Biochemist: A helical methionine sits amid the site on our target, a bacterial PilT domain-containing protein.

The target sequence is MMVFADTSALFALLVHDDDMHGRAKANFEYFMANHTQLLTSSYVLLETLTLLQRRVSLESVWDFNHKIMPLLEVVWADAGWHSRAVQRLQVEKKRSVSLTDCLSFEIMEAWGGPYGLHL

The starting nanobody is QVQLQESGGGLVQAGGSLRLSCAASGSIDSILIMGWYRQAPGKEREFVAAIIDIDLTFYRDSVKGRFTISRDNAKNTVYLQMNSLKPEDTAVYYCAAKVGVGSKNSWYWGQGTQVTVSS

Modelled complex:
């Protein structure tokens, strides 16, 4: 079973003060109980690391890279992935839907099967 | 390769306590998660508790508040303090370690230690 982890889920997991921290931990506990593989994209990594640096500390960036990221299966976006995400963004026509969200949707569709949704 | 050695199981009355230990040896630098799973006769193995090196801990709902996982990094040892034990906690408890990254993630298992909780 494979589930896509987004920025809010990964940030909430590491940040004890985040309102969603308890829910993020509960989701991770469920994934461990079922040996669920966590999938994400390089855009999500960029967003998460930027938020950790800006809102938490450089230590949290180090912790993420060395302790959390190895647990994730990462789709490293190339030009093809980027182009498909931008094309979806243009079709979405909603400023509340980010380029990162569009890449996430493209990846979840391409990998097939039941999609896991997060926070 | 990682080897895991459990100890501390036994027979205890309901409401009692036990402390399980799991010592890791071998290629321990690549361990990402250490934790405990359990298996009762005729049931599937189930998640109990886990710890990531950054003191991020996870628990099965039925053991929250009763069980505490901790780690001694100097000894490469993980502990499960089990308080307020119930007959439903009777099982073989397995130490587990998740090693590696991506699709090559591997779980290593100890031999198991029997915990029996009498009424």
């Amino acid at each position: 079973m494979m589930v896509f982890a987004d920025t809010s889920a990964l940030f909430a997991l590491l940040v004890h003060d985040d309102d969603m921290h308890g829910r993020a931990k509960a989701n991770f506990e469920y994934f461990m109980a079922n040996h669920t593989q966590l999938l994400t994209s390089s855009y999500v990594l960029l967003e998460t690391l930027t938020l950790l640096q800006r809102r938490v500390s450089l230590e949290s960036v180090w912790d993420f890279n060395h302790k959390i990221m190895p647990l994730l299966e990462v789709v490293w976006a190339d030009a093809g992935w980027h182009s498909r995400a931008v094309q979806r963004l243009q079709v979405e026509k909603k400023r509340s839907v980010s380029l990162t969200d569009c890449l996430s949707f493209e990846i979840m569709e391409a990998w097939g099967g039941p999609y896991g949704l997060h926070l | 390769q990682v080897q895991l050695q459990e100890s501390g199981g036994g027979l205890v009355q309901a409401g009692g306590s036990l402390r399980l230990s799991c010592a890791a040896s071998g290629s321990i630098d690549s361990i990402l998660i250490m934790g405990w799973y359990r298996q009762a006769p005729g049931k599937e193995r189930e998640f109990v508790a886990a710890i990531i090196d950054i003191d991020l801990t996870f628990y099965r709902d039925s053991v929250k508040g009763r069980f505490t996982i901790s780690r001694d990094n100097a000894k490469n040892t993980v502990y499960l303090q089990m308080n307020s034990l119930k007959p439903e906690d009777t099982a073989v408890y397995y130490c587990a370690a998740k090693v590696g990254v991506g699709s090559k993630n591997s779980w290593y298992w100890g031999q198991g230690t029997q915990v029996t909780v009498s009424s």

How do they meet?

Structural biologist: That methionine, M32, touches binder I33, F47 and F58. Binder L32 rests on target P70 and L71, while binder D53 pairs with target K67. All structures and outcomes here are computed predictions, and real binding may differ.

Biochemist: I'm curious whether the first step, S30→R + K98→M + G100→R, holds the target more firmly.

Structural biologist: Yes, more firmly in the prediction, so this becomes the parent sequence. Binder R30 and R100 gain hydrogen bonds to the target backbone at H66 and P70 respectively, and binder D55 forms a salt bridge with target K67. Binder M98 only grazes target L71, where lysine packed. No single mutation can take the credit.

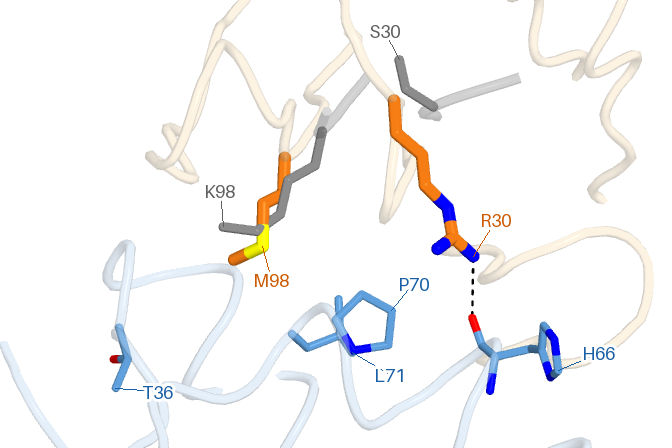
S30→R and K98→M beside target H66, P70 and L71, with old side chains gray, new ones orange and target residues blue. Each close-up shows one of several predicted models, with close polar atoms joined by dashes; the text counts only contacts that most of the models share.

Biochemist: After I33→L + D55→R + S103→G, how well does it bind?

Structural biologist: Probably far less well. In the parent, I33 packs against target M32 and L71, and D55 pairs with target K67. The variant cannot be placed reliably, so its contacts offer no explanation.

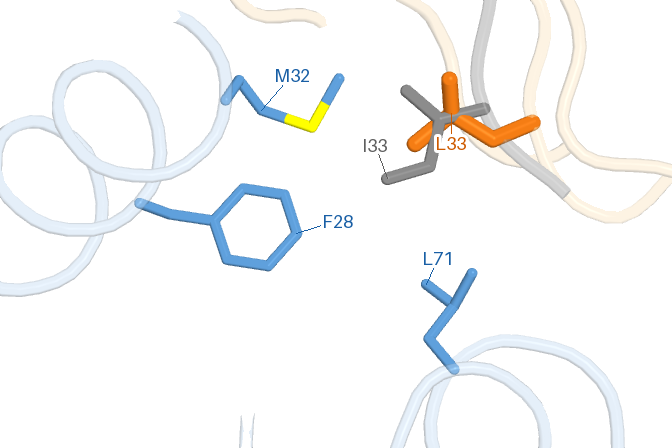
I33→L beside target F28, M32 and L71.

Biochemist: Is I33→V neutral for binding?

Structural biologist: No, it's predicted to be detrimental. Valine keeps target M32 but loses L71, and binder A50 loses M32. Being one carbon shorter, valine apparently cannot span both hydrophobic side chains.

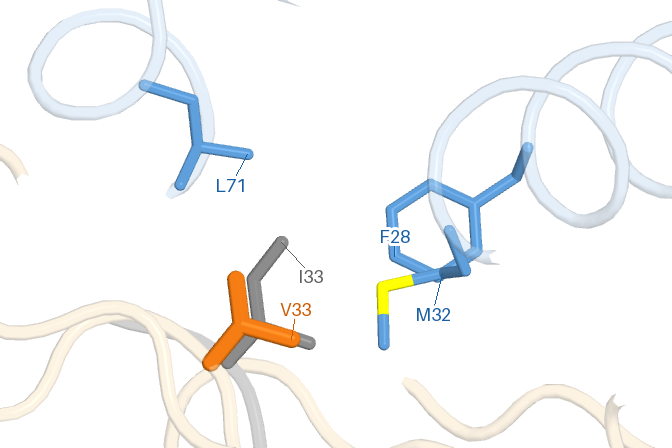
I33→V beside target F28, M32 and L71.

Biochemist: Is D53→L + L56→I + F58→K stronger or weaker than the parent sequence?

Structural biologist: Much weaker, by prediction, with no dependable binding geometry. The parent's F58 lies against target L13, K25 and F28, where lysine might be unwelcome, but the other mutations could also contribute.

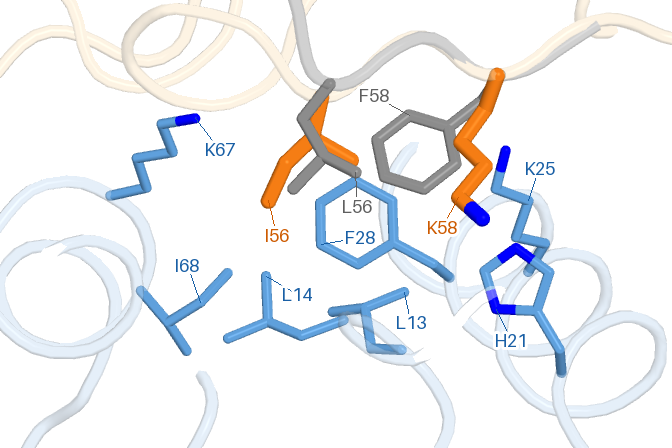
F58→K and L56→I, laid onto the parent's pose, near target L13, L14, K25 and F28.

Biochemist: Is it a worse binder after R100→Y?

Structural biologist: Yes, it's expected to bind worse. Tyrosine leans on target P70 but loses arginine's hydrogen bond to that backbone, suggesting the bond is worth more than the packing.

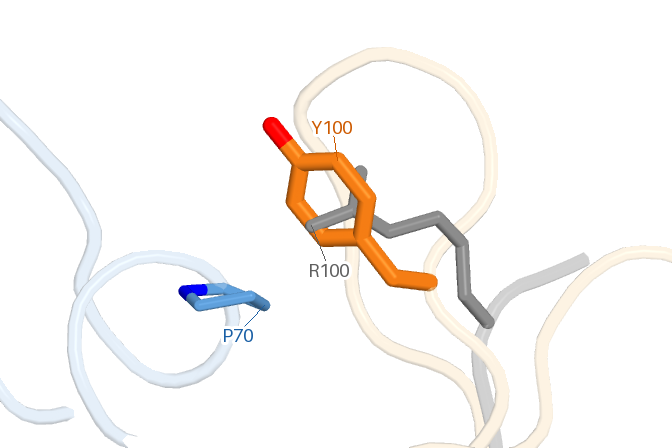
R100→Y beside target P70.

Biochemist: What's D55→S likely to do to binding?

Structural biologist: Likely diminish it. The salt bridge with target K67 becomes a hydrogen bond, and a neutral hydroxyl probably suits lysine less than a negative charge does.

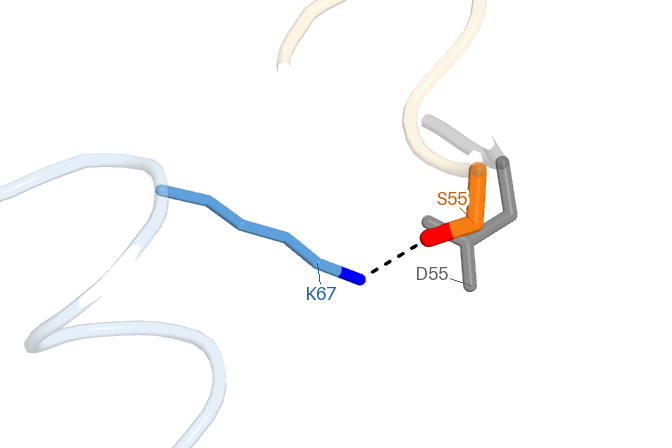
D55→S beside target K67.

Biochemist: Does R30→S + D55→R + S103→G leave the target more firmly bound?

Structural biologist: No, far less firmly, as modelled. Binder R55 pairs with target D63 but sits near the like charge of K67. The hydrogen bonds from binder positions 30 and 100 also vanish, so several losses may add up.

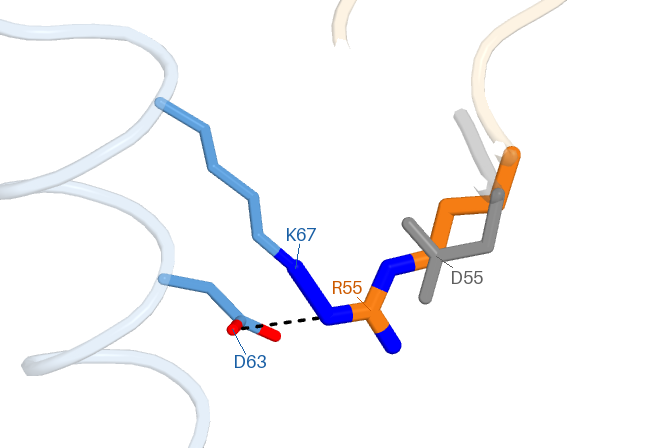
D55→R beside target D63 and K67.

Biochemist: How well does it bind after F58→Y?

Structural biologist: Probably better, and this becomes the parent sequence. The ring keeps target F28 and meets H16, while the added hydroxyl can account for a new hydrogen bond to the target's L13 backbone. That anchor plausibly helps. Target K25 also trades its bond to binder T57 for a salt bridge with binder D61.

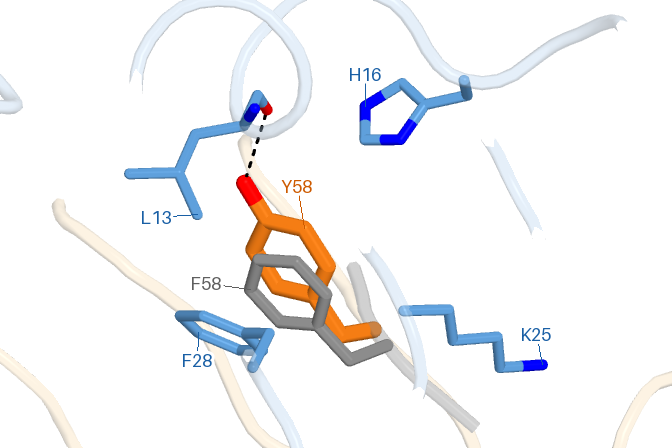
F58→Y among target L13, H16, K25 and F28.

Biochemist: Is I52→W a neutral change?

Structural biologist: No, it's predicted to be very detrimental. Isoleucine fits against target F28 and L71, whereas the tryptophan variant finds no convincing placement. The large ring may simply lack room.

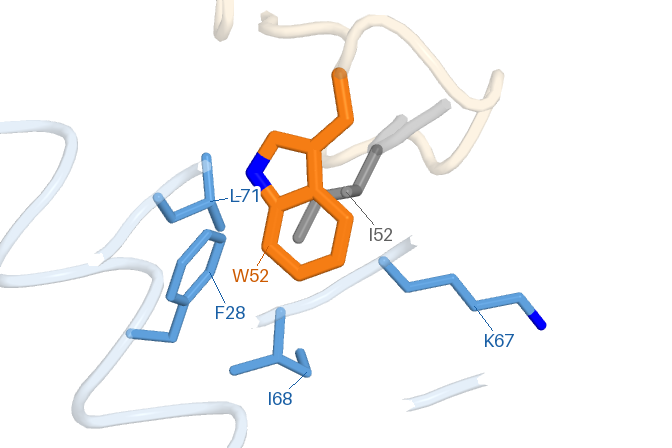
I52→W among target F28, K67, I68 and L71.

Biochemist: Does D55→R alone make a stronger or weaker binder?

Structural biologist: Weaker, in the prediction. Arginine gives up target K67 and finds no steady partner. Binder D53 takes over the salt bridge, apparently without making up the loss.

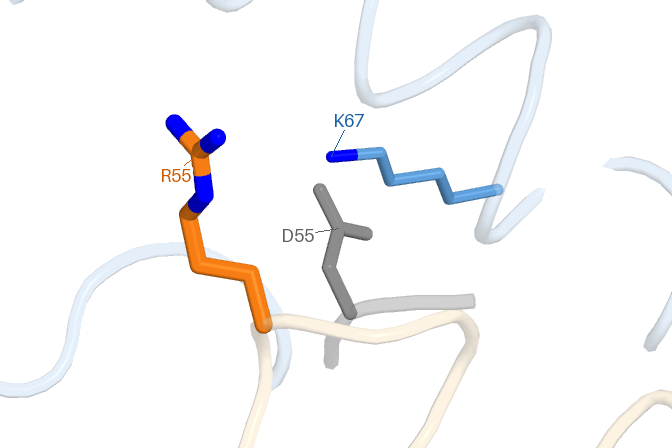
D55→R beside target K67.

Biochemist: Is binding worse after W107→V?

Structural biologist: Yes, it's computed to be worse. Valine still touches target M32 and H35, but cannot make tryptophan's hydrogen bond to the T36 backbone. Binder N105 also loses its bond to target Q37, so hydrophobic contact alone seems insufficient.

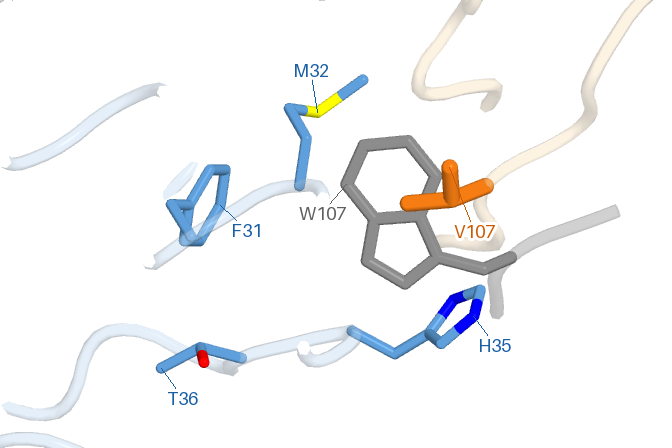
W107→V beside target M32, H35 and T36.

Biochemist: What's L32→G + I52→Q + N105→L likely to do?

Structural biologist: Likely diminish binding greatly, and no reliable complex emerges. In the parent, L32 and I52 both touch target L71, while N105 hydrogen-bonds to target Q37 and P70. This step cannot separate their contributions.

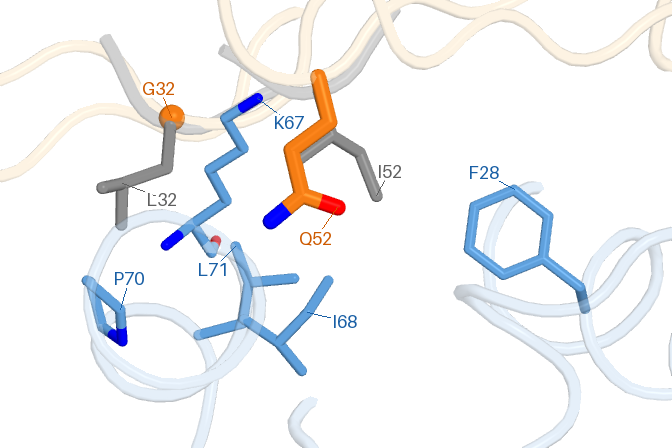
I52→Q and L32→G, laid onto the parent's pose, near target F28, P70 and L71.

Biochemist: Does R30→S by itself give a firmer hold?

Structural biologist: No, the predicted hold is about as firm, and the parent keeps R30. Serine loses the bond to target H66 and the contact with P70, while binder D53 gains a salt bridge with target K67. Arginine's contacts look dispensable, or are compensated.

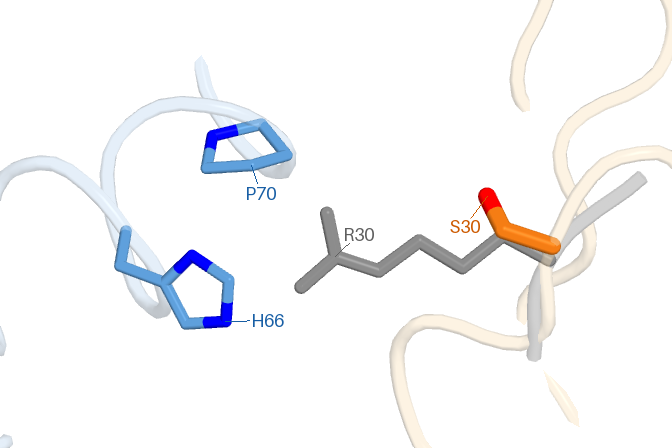
R30→S beside target H66 and P70.

Biochemist: After G35→T, how well does the nanobody bind?

Structural biologist: Probably better, making this the parent sequence. Glycine has no steady contact and threonine only brushes target M32, so the benefit may be indirect. Binder Y37 shifts from target M32 to H35, binder R45 bonds to the target's A33 backbone, and binder M98 settles against target L71.

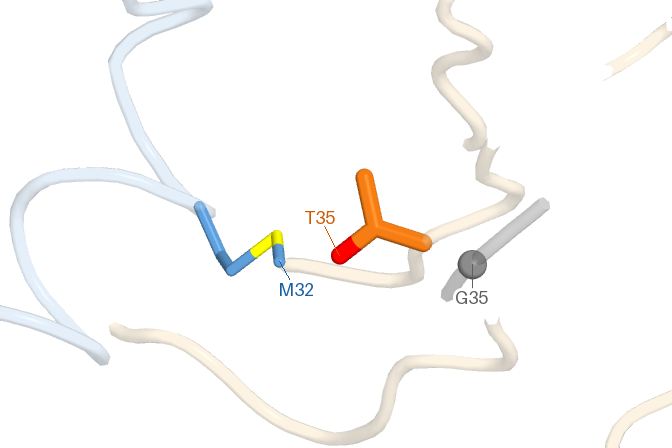
G35→T beside target M32.

Biochemist: Is S106→Y neutral as far as binding goes?

Structural biologist: Yes, neutral by prediction, so serine stays. Either residue merely skims target Q37, and the ring adds no steady contact.

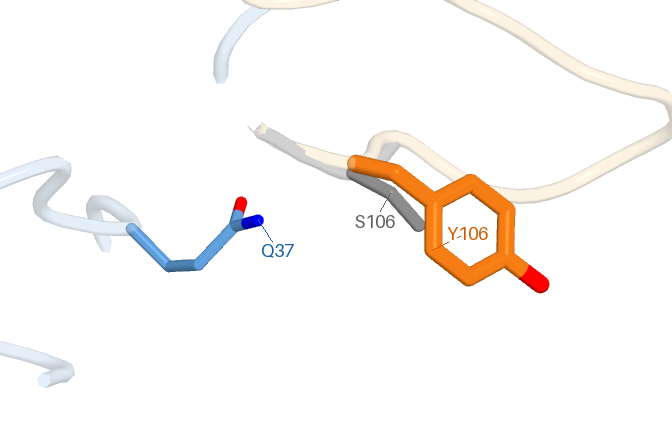
S106→Y beside target Q37.

Biochemist: Is the Y59→W variant stronger or weaker?

Structural biologist: Neither, it's modelled about on par, so tyrosine stays. Glancing contacts with target D17, K25 and E29 give way to a hydrogen bond from the binder's backbone to K25, with no evident benefit.

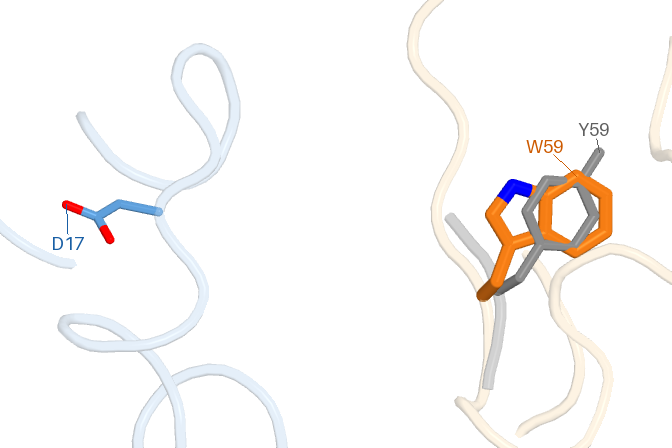
Y59→W beside target D17.

Biochemist: Which design comes out best overall?

Structural biologist: The one carrying S30→R + G35→T + F58→Y + K98→M + G100→R. It's predicted to bind far better than the start, with moderate confidence in the interface.

Its sequence is QVQLQESGGGLVQAGGSLRLSCAASGSIDRILIMTWYRQAPGKEREFVAAIIDIDLTYYRDSVKGRFTISRDNAKNTVYLQMNSLKPEDTAVYYCAAMVRVGSKNSWYWGQGTQVTVSS

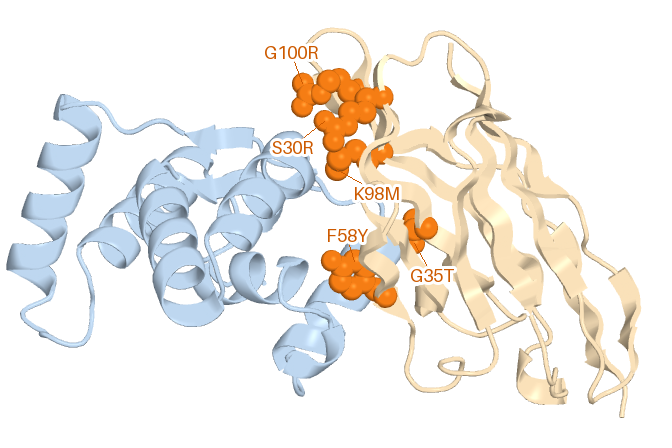
The whole final complex, with the target pale blue, the binder pale orange and side chains that differ from the start as orange spheres.

Biochemist: So what does this target want from a binder?

Structural biologist: The predictions favor well-fitted aliphatic side chains, binder L32, I33 and I52, over the target's hydrophobic patch of M32, I68, P70 and L71. Around it, they favor side chains that donate hydrogen bonds to the target backbone: binder Y58 to L13, R100 to P70 and W107 to T36. They also prefer aspartate at binder 55, facing target K67, and threonine over glycine at binder 35.

Binder positions 30, 59 and 106 tolerate the substitutions tried. The changes to avoid are shortening 33, putting a bulky ring at 52, neutralizing or reversing the charge at 55, and trading the hydrogen bonds at 100 or 107 for packing alone.